Student: How does a nanobody grip a site made mostly of strands, where aromatic and aliphatic side chains lie among charged ones? The target is an ACT domain-containing protein from a Candidatus Lokiarchaeota archaeon.

Target sequence: MKYVTELSIFLPNEPGELAELLKELSESEINVRAISVVETADYGLILLLVDKPKKCIDYLEQNGYEFTSTEVIAVKFGKDASDLFNVANSLGNNKINIDYLYLTTTPKYHSVIIVKVDDPDKAIDVLQKQDFELIEGDDL

Starting nanobody: QVQLQESGGGLVQPGGSLRLSCAASGSISSLLALGWYRQPPGKQREWVATILEDHPPPYADSVKGRFAISRDNAKNTVYLQMNDLKPEDTAVYYCNAVGVFFESWGQGTQVTVSS

Tutor: It has to cover greasy surface without leaving polar groups buried and unpaired. All structures and binding changes here come from a computational model judging predicted interfaces, and none is measured. Numbering runs sequentially along each chain, without an antibody scheme. Each design is compared with the incumbent, the best so far, which is initially the starting nanobody and has no reliably predicted placement on the target.

Student: What comes of glycine in place of Glu53 and serine in place of His55, both in the binder's CDR2?

Tutor: The pair is predicted to be neutral, so the incumbent stays. It removes a charge and a ring, but the binder's placement is uncertain before and after, leaving no contacts to compare.

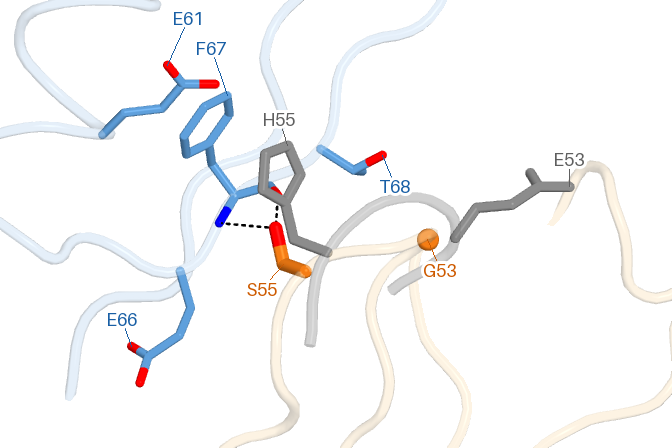
Glycine in place of Glu53 and serine in place of His55 near target Glu66, Phe67 and Thr68, with old side chains gray, new ones orange and target residues blue. Throughout, dashed lines are the polar contacts of just the one model drawn; the text counts only contacts that most of the models share.

Student: And alanine in place of Pro58, also in CDR2?

Tutor: Computed binding goes down. Proline restricts the backbone, so alanine may loosen the loop, though neither version docks convincingly enough to tell.

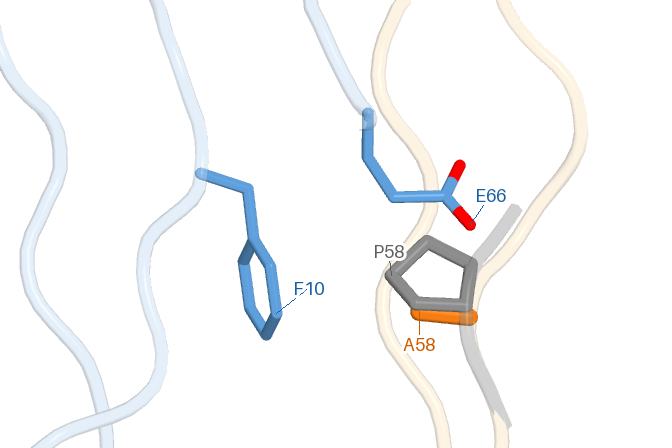
Alanine in place of Pro58, with target Phe10 and Glu66.

Student: What about leucine in place of Ala33, in CDR1?

Tutor: That is a predicted loss. Leucine adds hydrophobic bulk, but without a dependable complex, contacts cannot explain the result.

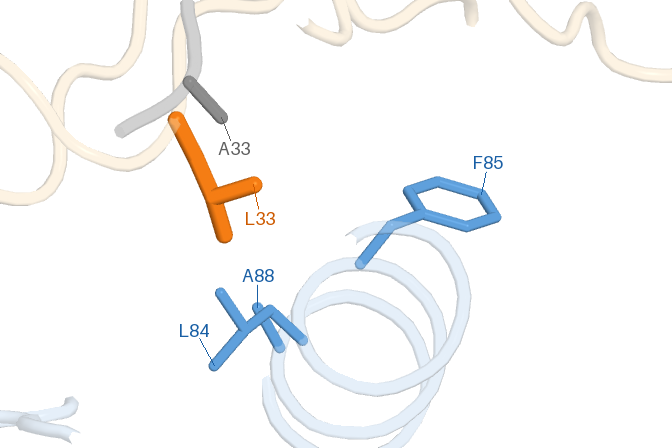
Leucine in place of Ala33 near target Leu84, Phe85 and Ala88, with the old binder overlaid on the new pose.

Student: How does glutamate in place of Val100, in CDR3, fare?

Tutor: It is predicted to be deleterious. A charge is costly to bury where a greasy side chain might fit, but that is conjecture while the binder's position remains unresolved.

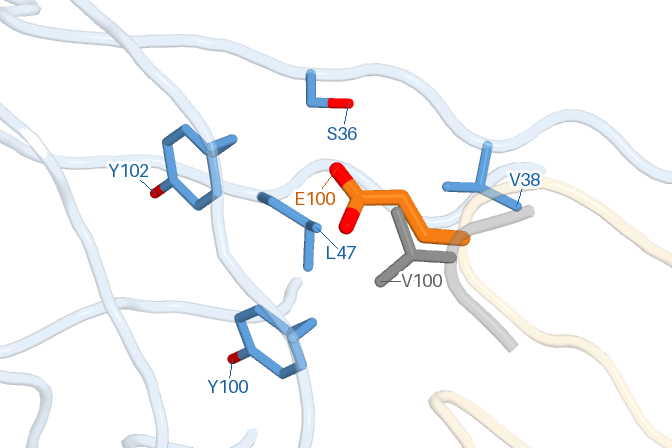
Glutamate in place of Val100, with target Val38, Leu47, Tyr100 and Tyr102.

Student: Suppose we put valine in place of Pro58.

Tutor: Computed binding falls, again with no trustworthy placement. Both alanine and valine trail proline, suggesting that its ring matters to the loop as it stands.

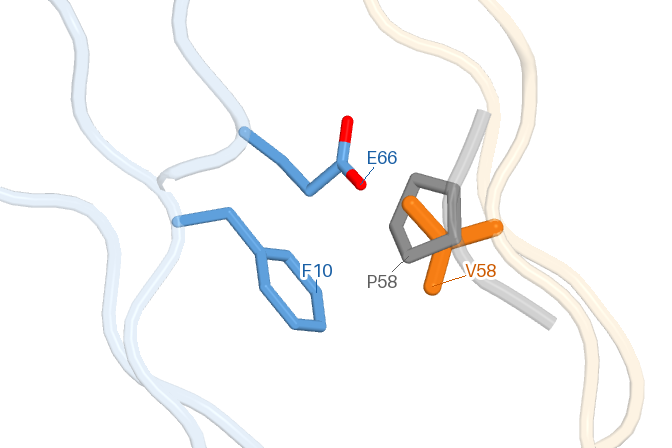
Valine in place of Pro58, with target Phe10 and Glu66.

Student: What does serine in place of His55 do alone?

Tutor: It brings a predicted gain and becomes the incumbent. Where histidine gave no credible complex, Ser55 lies against the target's Phe67 and hydrogen-bonds to its backbone. A small polar side chain can plausibly approach that strand more closely than a ring. The earlier pairing with glycine at 53 was neutral, so that glycine apparently cancels the benefit.

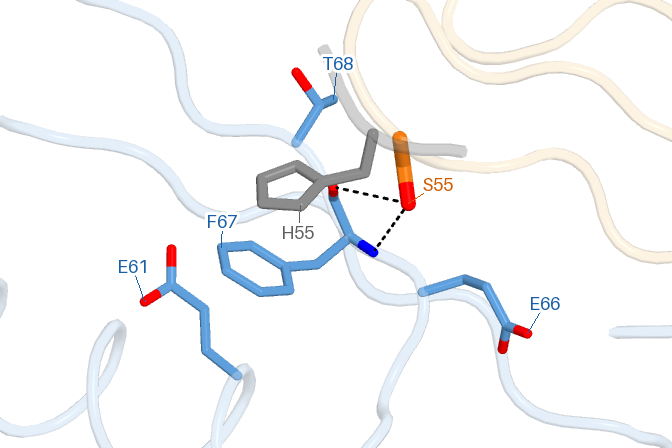
Serine in place of His55, with target Glu66, Phe67 and Thr68.

Student: With Ser55 kept, what about tryptophan in place of Leu52, in CDR2?

Tutor: Computed binding goes down sharply. Leu52 rests against the target's Phe67 and Thr68, whereas with tryptophan the complex becomes uncertain. The double ring is probably too large for that space.

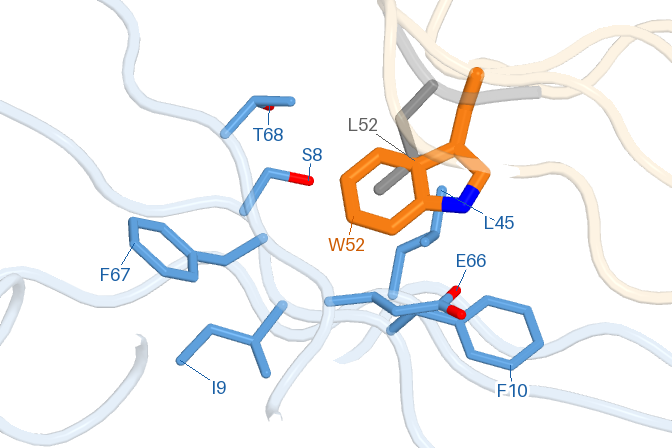
Tryptophan in place of Leu52, with target Phe10, Leu45, Phe67 and Thr68.

Student: And tyrosine in place of Thr50, in the same loop?

Tutor: A large predicted loss follows. Thr50 fits against the target's Phe10 and Tyr43, and tyrosine leaves no reliable docking. Aromatic neighbours need not welcome another ring if a compact residue already fills the gap.

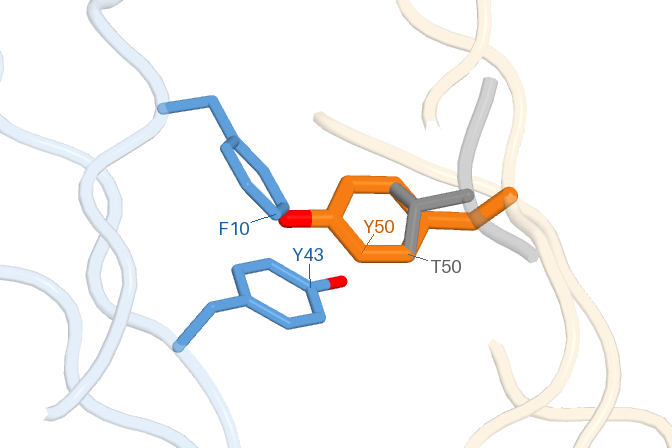
Tyrosine in place of Thr50, overlaid on the earlier design's pose, with target Phe10 and Tyr43.

Student: How does leucine in place of Ala33 behave in this incumbent?

Tutor: It is predicted to be strongly deleterious. Ala33 only grazes the target's Tyr43 and Leu45, yet leucine unsettles the whole placement. Light contact apparently does not mean spare room.

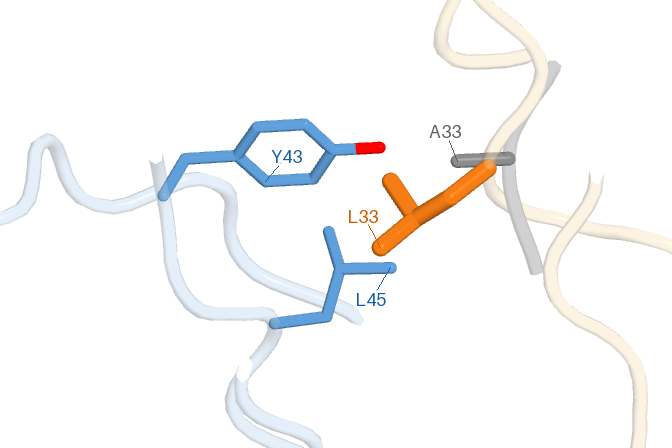
Leucine in place of Ala33, overlaid on the earlier design's pose, with target Tyr43 and Leu45.

Student: What about histidine in place of both Leu52 and Ser55?

Tutor: Computed binding drops steeply, and the complex is no longer well defined. The design gives up the leucine touching target Phe67 and Thr68, along with the serine bonded to Phe67's backbone. Undoing the helpful serine probably contributes, but the two replacements cannot be separated here.

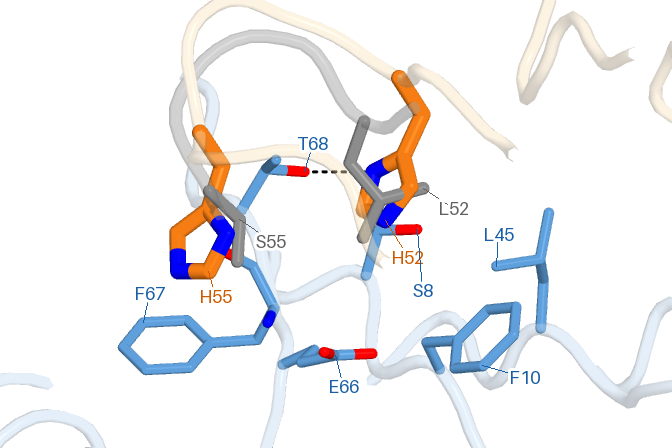
Histidine in place of Leu52 and Ser55, with target Glu66, Phe67 and Thr68.

Student: What happens with leucine in place of the binder's Val100?

Tutor: Computed binding goes up, and this design takes over as incumbent. Valine contacts the target's Tyr100, while leucine reaches both Tyr100 and Tyr102. The longer hydrophobic side chain seems to cover more of this aromatic patch, which might also explain glutamate's poor showing.

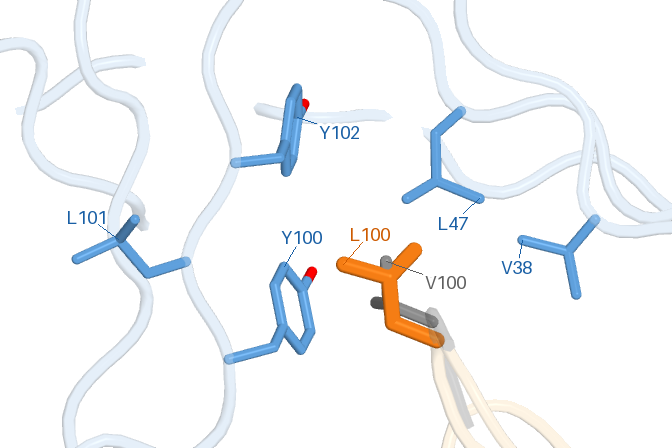
Leucine in place of Val100, with target Leu47, Tyr100 and Tyr102.

Student: With Ser55 and Leu100 present, what does alanine in place of Pro58 do?

Tutor: The predicted loss is large. Pro58 nestles against the target's Phe10 and Glu66, and with alanine the binder has no dependable position. The ring may supply both contact surface and loop shape.

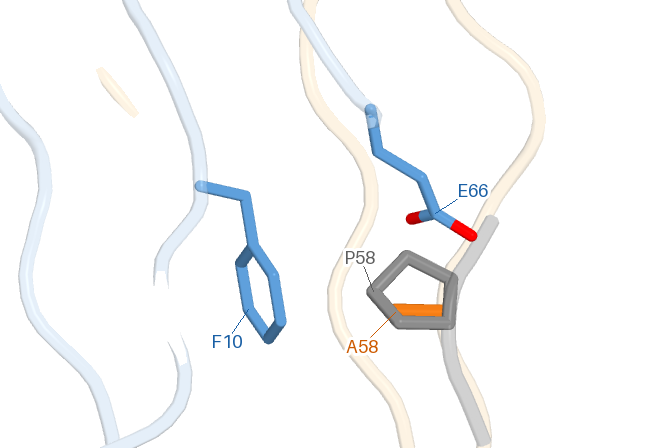
Alanine in place of Pro58, with target Phe10 and Glu66.

Student: And glycine in place of Pro57 together with alanine in place of Pro58?

Tutor: That is a large predicted gain, making a new incumbent. Pro57 has no consistent target contact, but Gly57 hydrogen-bonds through its backbone to the target's Glu66. Ala58 keeps the contact with Phe10, though not with Glu66. Binder Ser55 leaves Phe67 to hydrogen-bond with Glu66, and Leu52 now touches that glutamate too.

Student: Why would the same alanine behave so differently?

Tutor: Glycine is flexible and has the backbone NH that proline lacks, so it may let the loop regroup around Glu66. Adding it reverses the alanine's outcome, but glycine alone is untested, so the gain belongs to the pair.

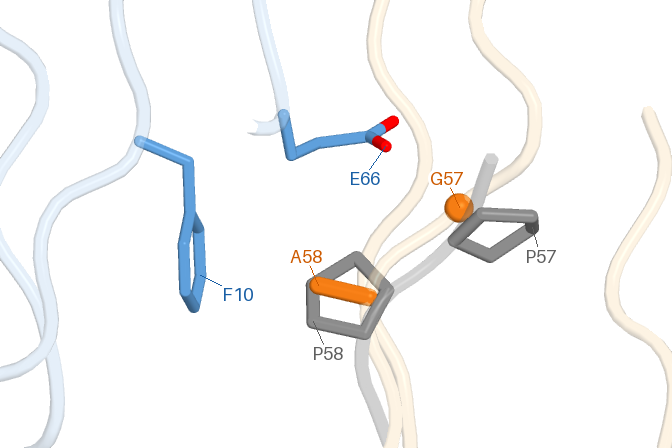
Glycine in place of Pro57 and alanine in place of Pro58, with target Phe10 and Glu66.

Student: Building on that pair, how about isoleucine in place of Leu100?

Tutor: It is predicted to be neutral, and leucine stays. Isoleucine still touches the target's Tyr100 but trades Tyr102 for Leu47. One hydrophobic contact seems about as useful as the other.

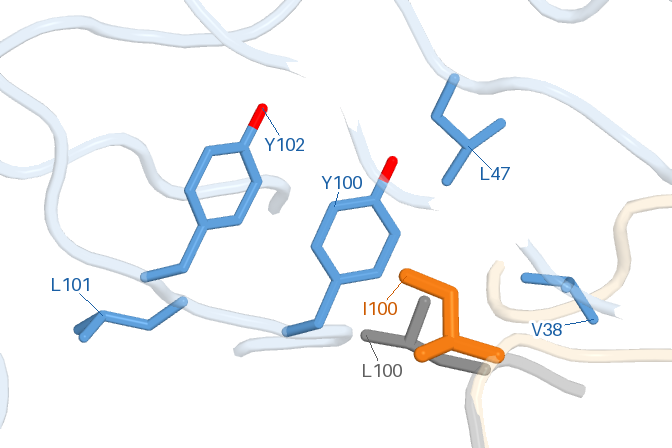
Isoleucine in place of Leu100, with target Leu47, Tyr100 and Tyr102.

Student: What about aspartate in place of Ser29 and phenylalanine in place of Leu31, in CDR1?

Tutor: Computed binding is essentially unchanged, so neither is kept. Ser29 brushes the target's Asp99 and Lys116, while Asp29 makes a backbone hydrogen bond to Lys116. Neither residue at 31 engages the target steadily. Binder Glu53 gains a salt bridge with Lys116, and Ala33 settles against target Leu45, but these extra contacts bring no net predicted advantage.

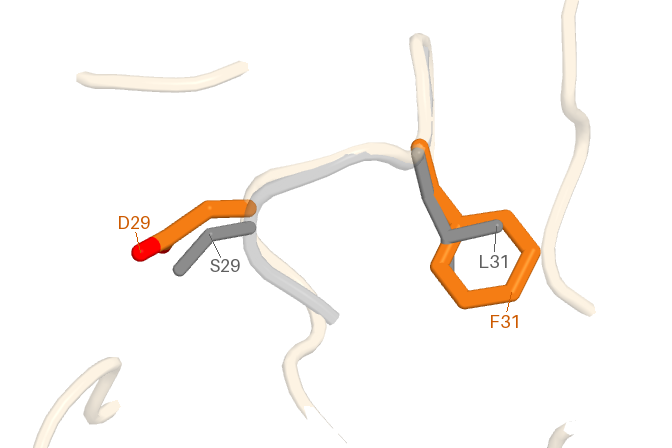
Aspartate in place of Ser29 and phenylalanine in place of Leu31, with no target residue near enough to draw.

Student: And arginine in place of Ser30, in CDR1, with aspartate in place of Glu53?

Tutor: Together they are predicted to be beneficial, and the design becomes the incumbent. Arginine lies against the target's Asp99, as serine does, and aspartate skims Thr68, as glutamate does. Framework Trp47 loses its contact with target Tyr43. These contacts do not explain the gain. Arginine may suit its acidic neighbour, but no salt bridge appears, and neither replacement can be credited alone.

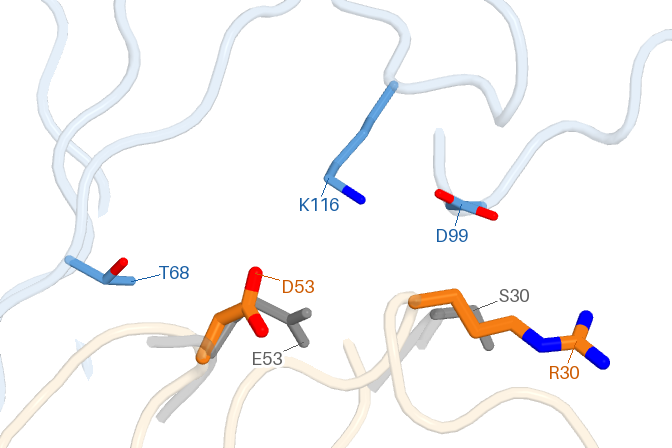
Arginine in place of Ser30 and aspartate in place of Glu53, with target Thr68, Asp99 and Lys116.

Student: What does glycine in place of the binder's Phe102, in CDR3, do?

Tutor: It gives a predicted loss. Neither residue holds a steady target contact, yet binder Leu100 loses touch with target Tyr102, while binder Glu103 picks up Thr40. The phenylalanine may support the loop shape that positions Leu100.

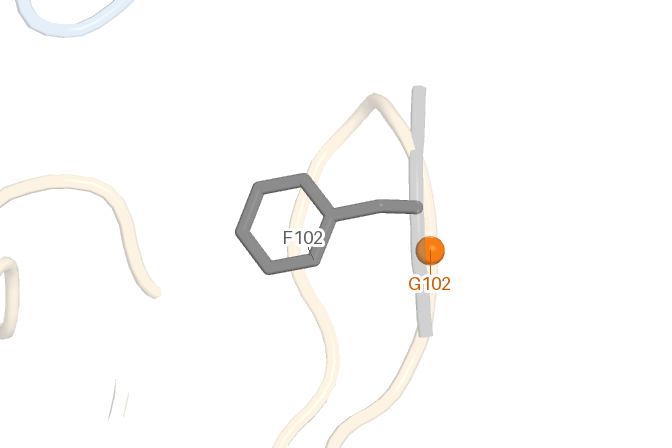
Glycine in place of Phe102, with no target residue near enough to draw.

Student: And phenylalanine in place of Leu52 with isoleucine in place of Gly57?

Tutor: Computed binding goes far down. In the incumbent, Leu52 contacts the target's Glu66, Phe67 and Thr68, and Gly57's backbone bonds to Glu66. After the replacements, no convincing placement remains. A ring may crowd position 52, or isoleucine may resist glycine's backbone shape, or both.

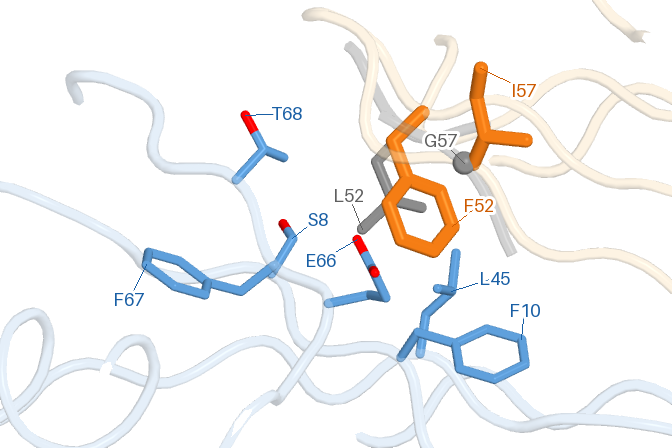
Phenylalanine in place of Leu52 and isoleucine in place of Gly57, with target Glu66, Phe67 and Thr68.

Student: Which design is best overall?

Tutor: The one carrying Arg30, Asp53, Ser55, Gly57, Ala58 and Leu100. It shows a large predicted gain over the start, with a confidently modelled interface.

Final nanobody: QVQLQESGGGLVQPGGSLRLSCAASGSISRLLALGWYRQPPGKQREWVATILDDSPGAYADSVKGRFAISRDNAKNTVYLQMNDLKPEDTAVYYCNAVGLFFESWGQGTQVTVSS

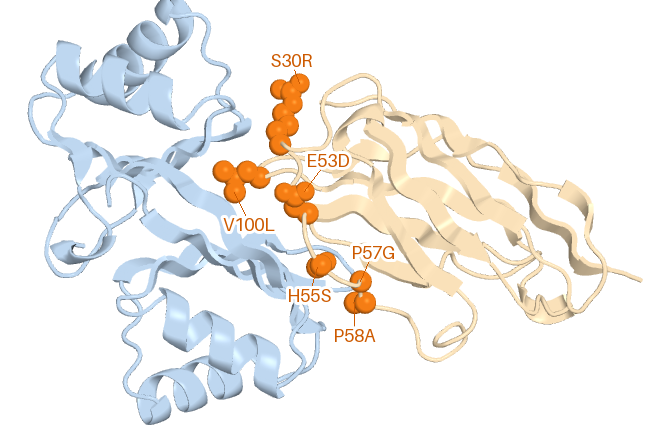
The whole final complex, with the target pale blue, the binder pale orange and side chains that differ from the start as orange spheres.

Student: So what does this target want from a binder?

Tutor: The predictions favor a compact CDR2 around the target's Glu66, with hydrogen bonds from a small polar Ser55 and the backbone of Gly57. Ala58, paired with that glycine, touches Glu66 and Phe10 in the final model. Binder Thr50 fits against target Phe10 and Tyr43, and aliphatic Leu52 covers Glu66 through Thr68. At binder position 100, leucine or isoleucine suits the hydrophobic patch around the target's Tyr100.

Around these, binder Leu32 meets target Val38, Leu45 and Tyr100, and Val98 meets Thr40. Framework Tyr37 hydrogen-bonds to target Asp42, and Trp47 rests on Phe10 and Asp42, though these four binder positions are never varied. In CDR1, Ser29 bonds through its backbone to target Lys116, and Arg30, favored together with Asp53, lies against Asp99.

The predictions argue against extra bulk at binder position 33, rings at 50, 52 or 55, glutamate at 100, glycine at 102, and replacing Pro58 while Pro57 remains.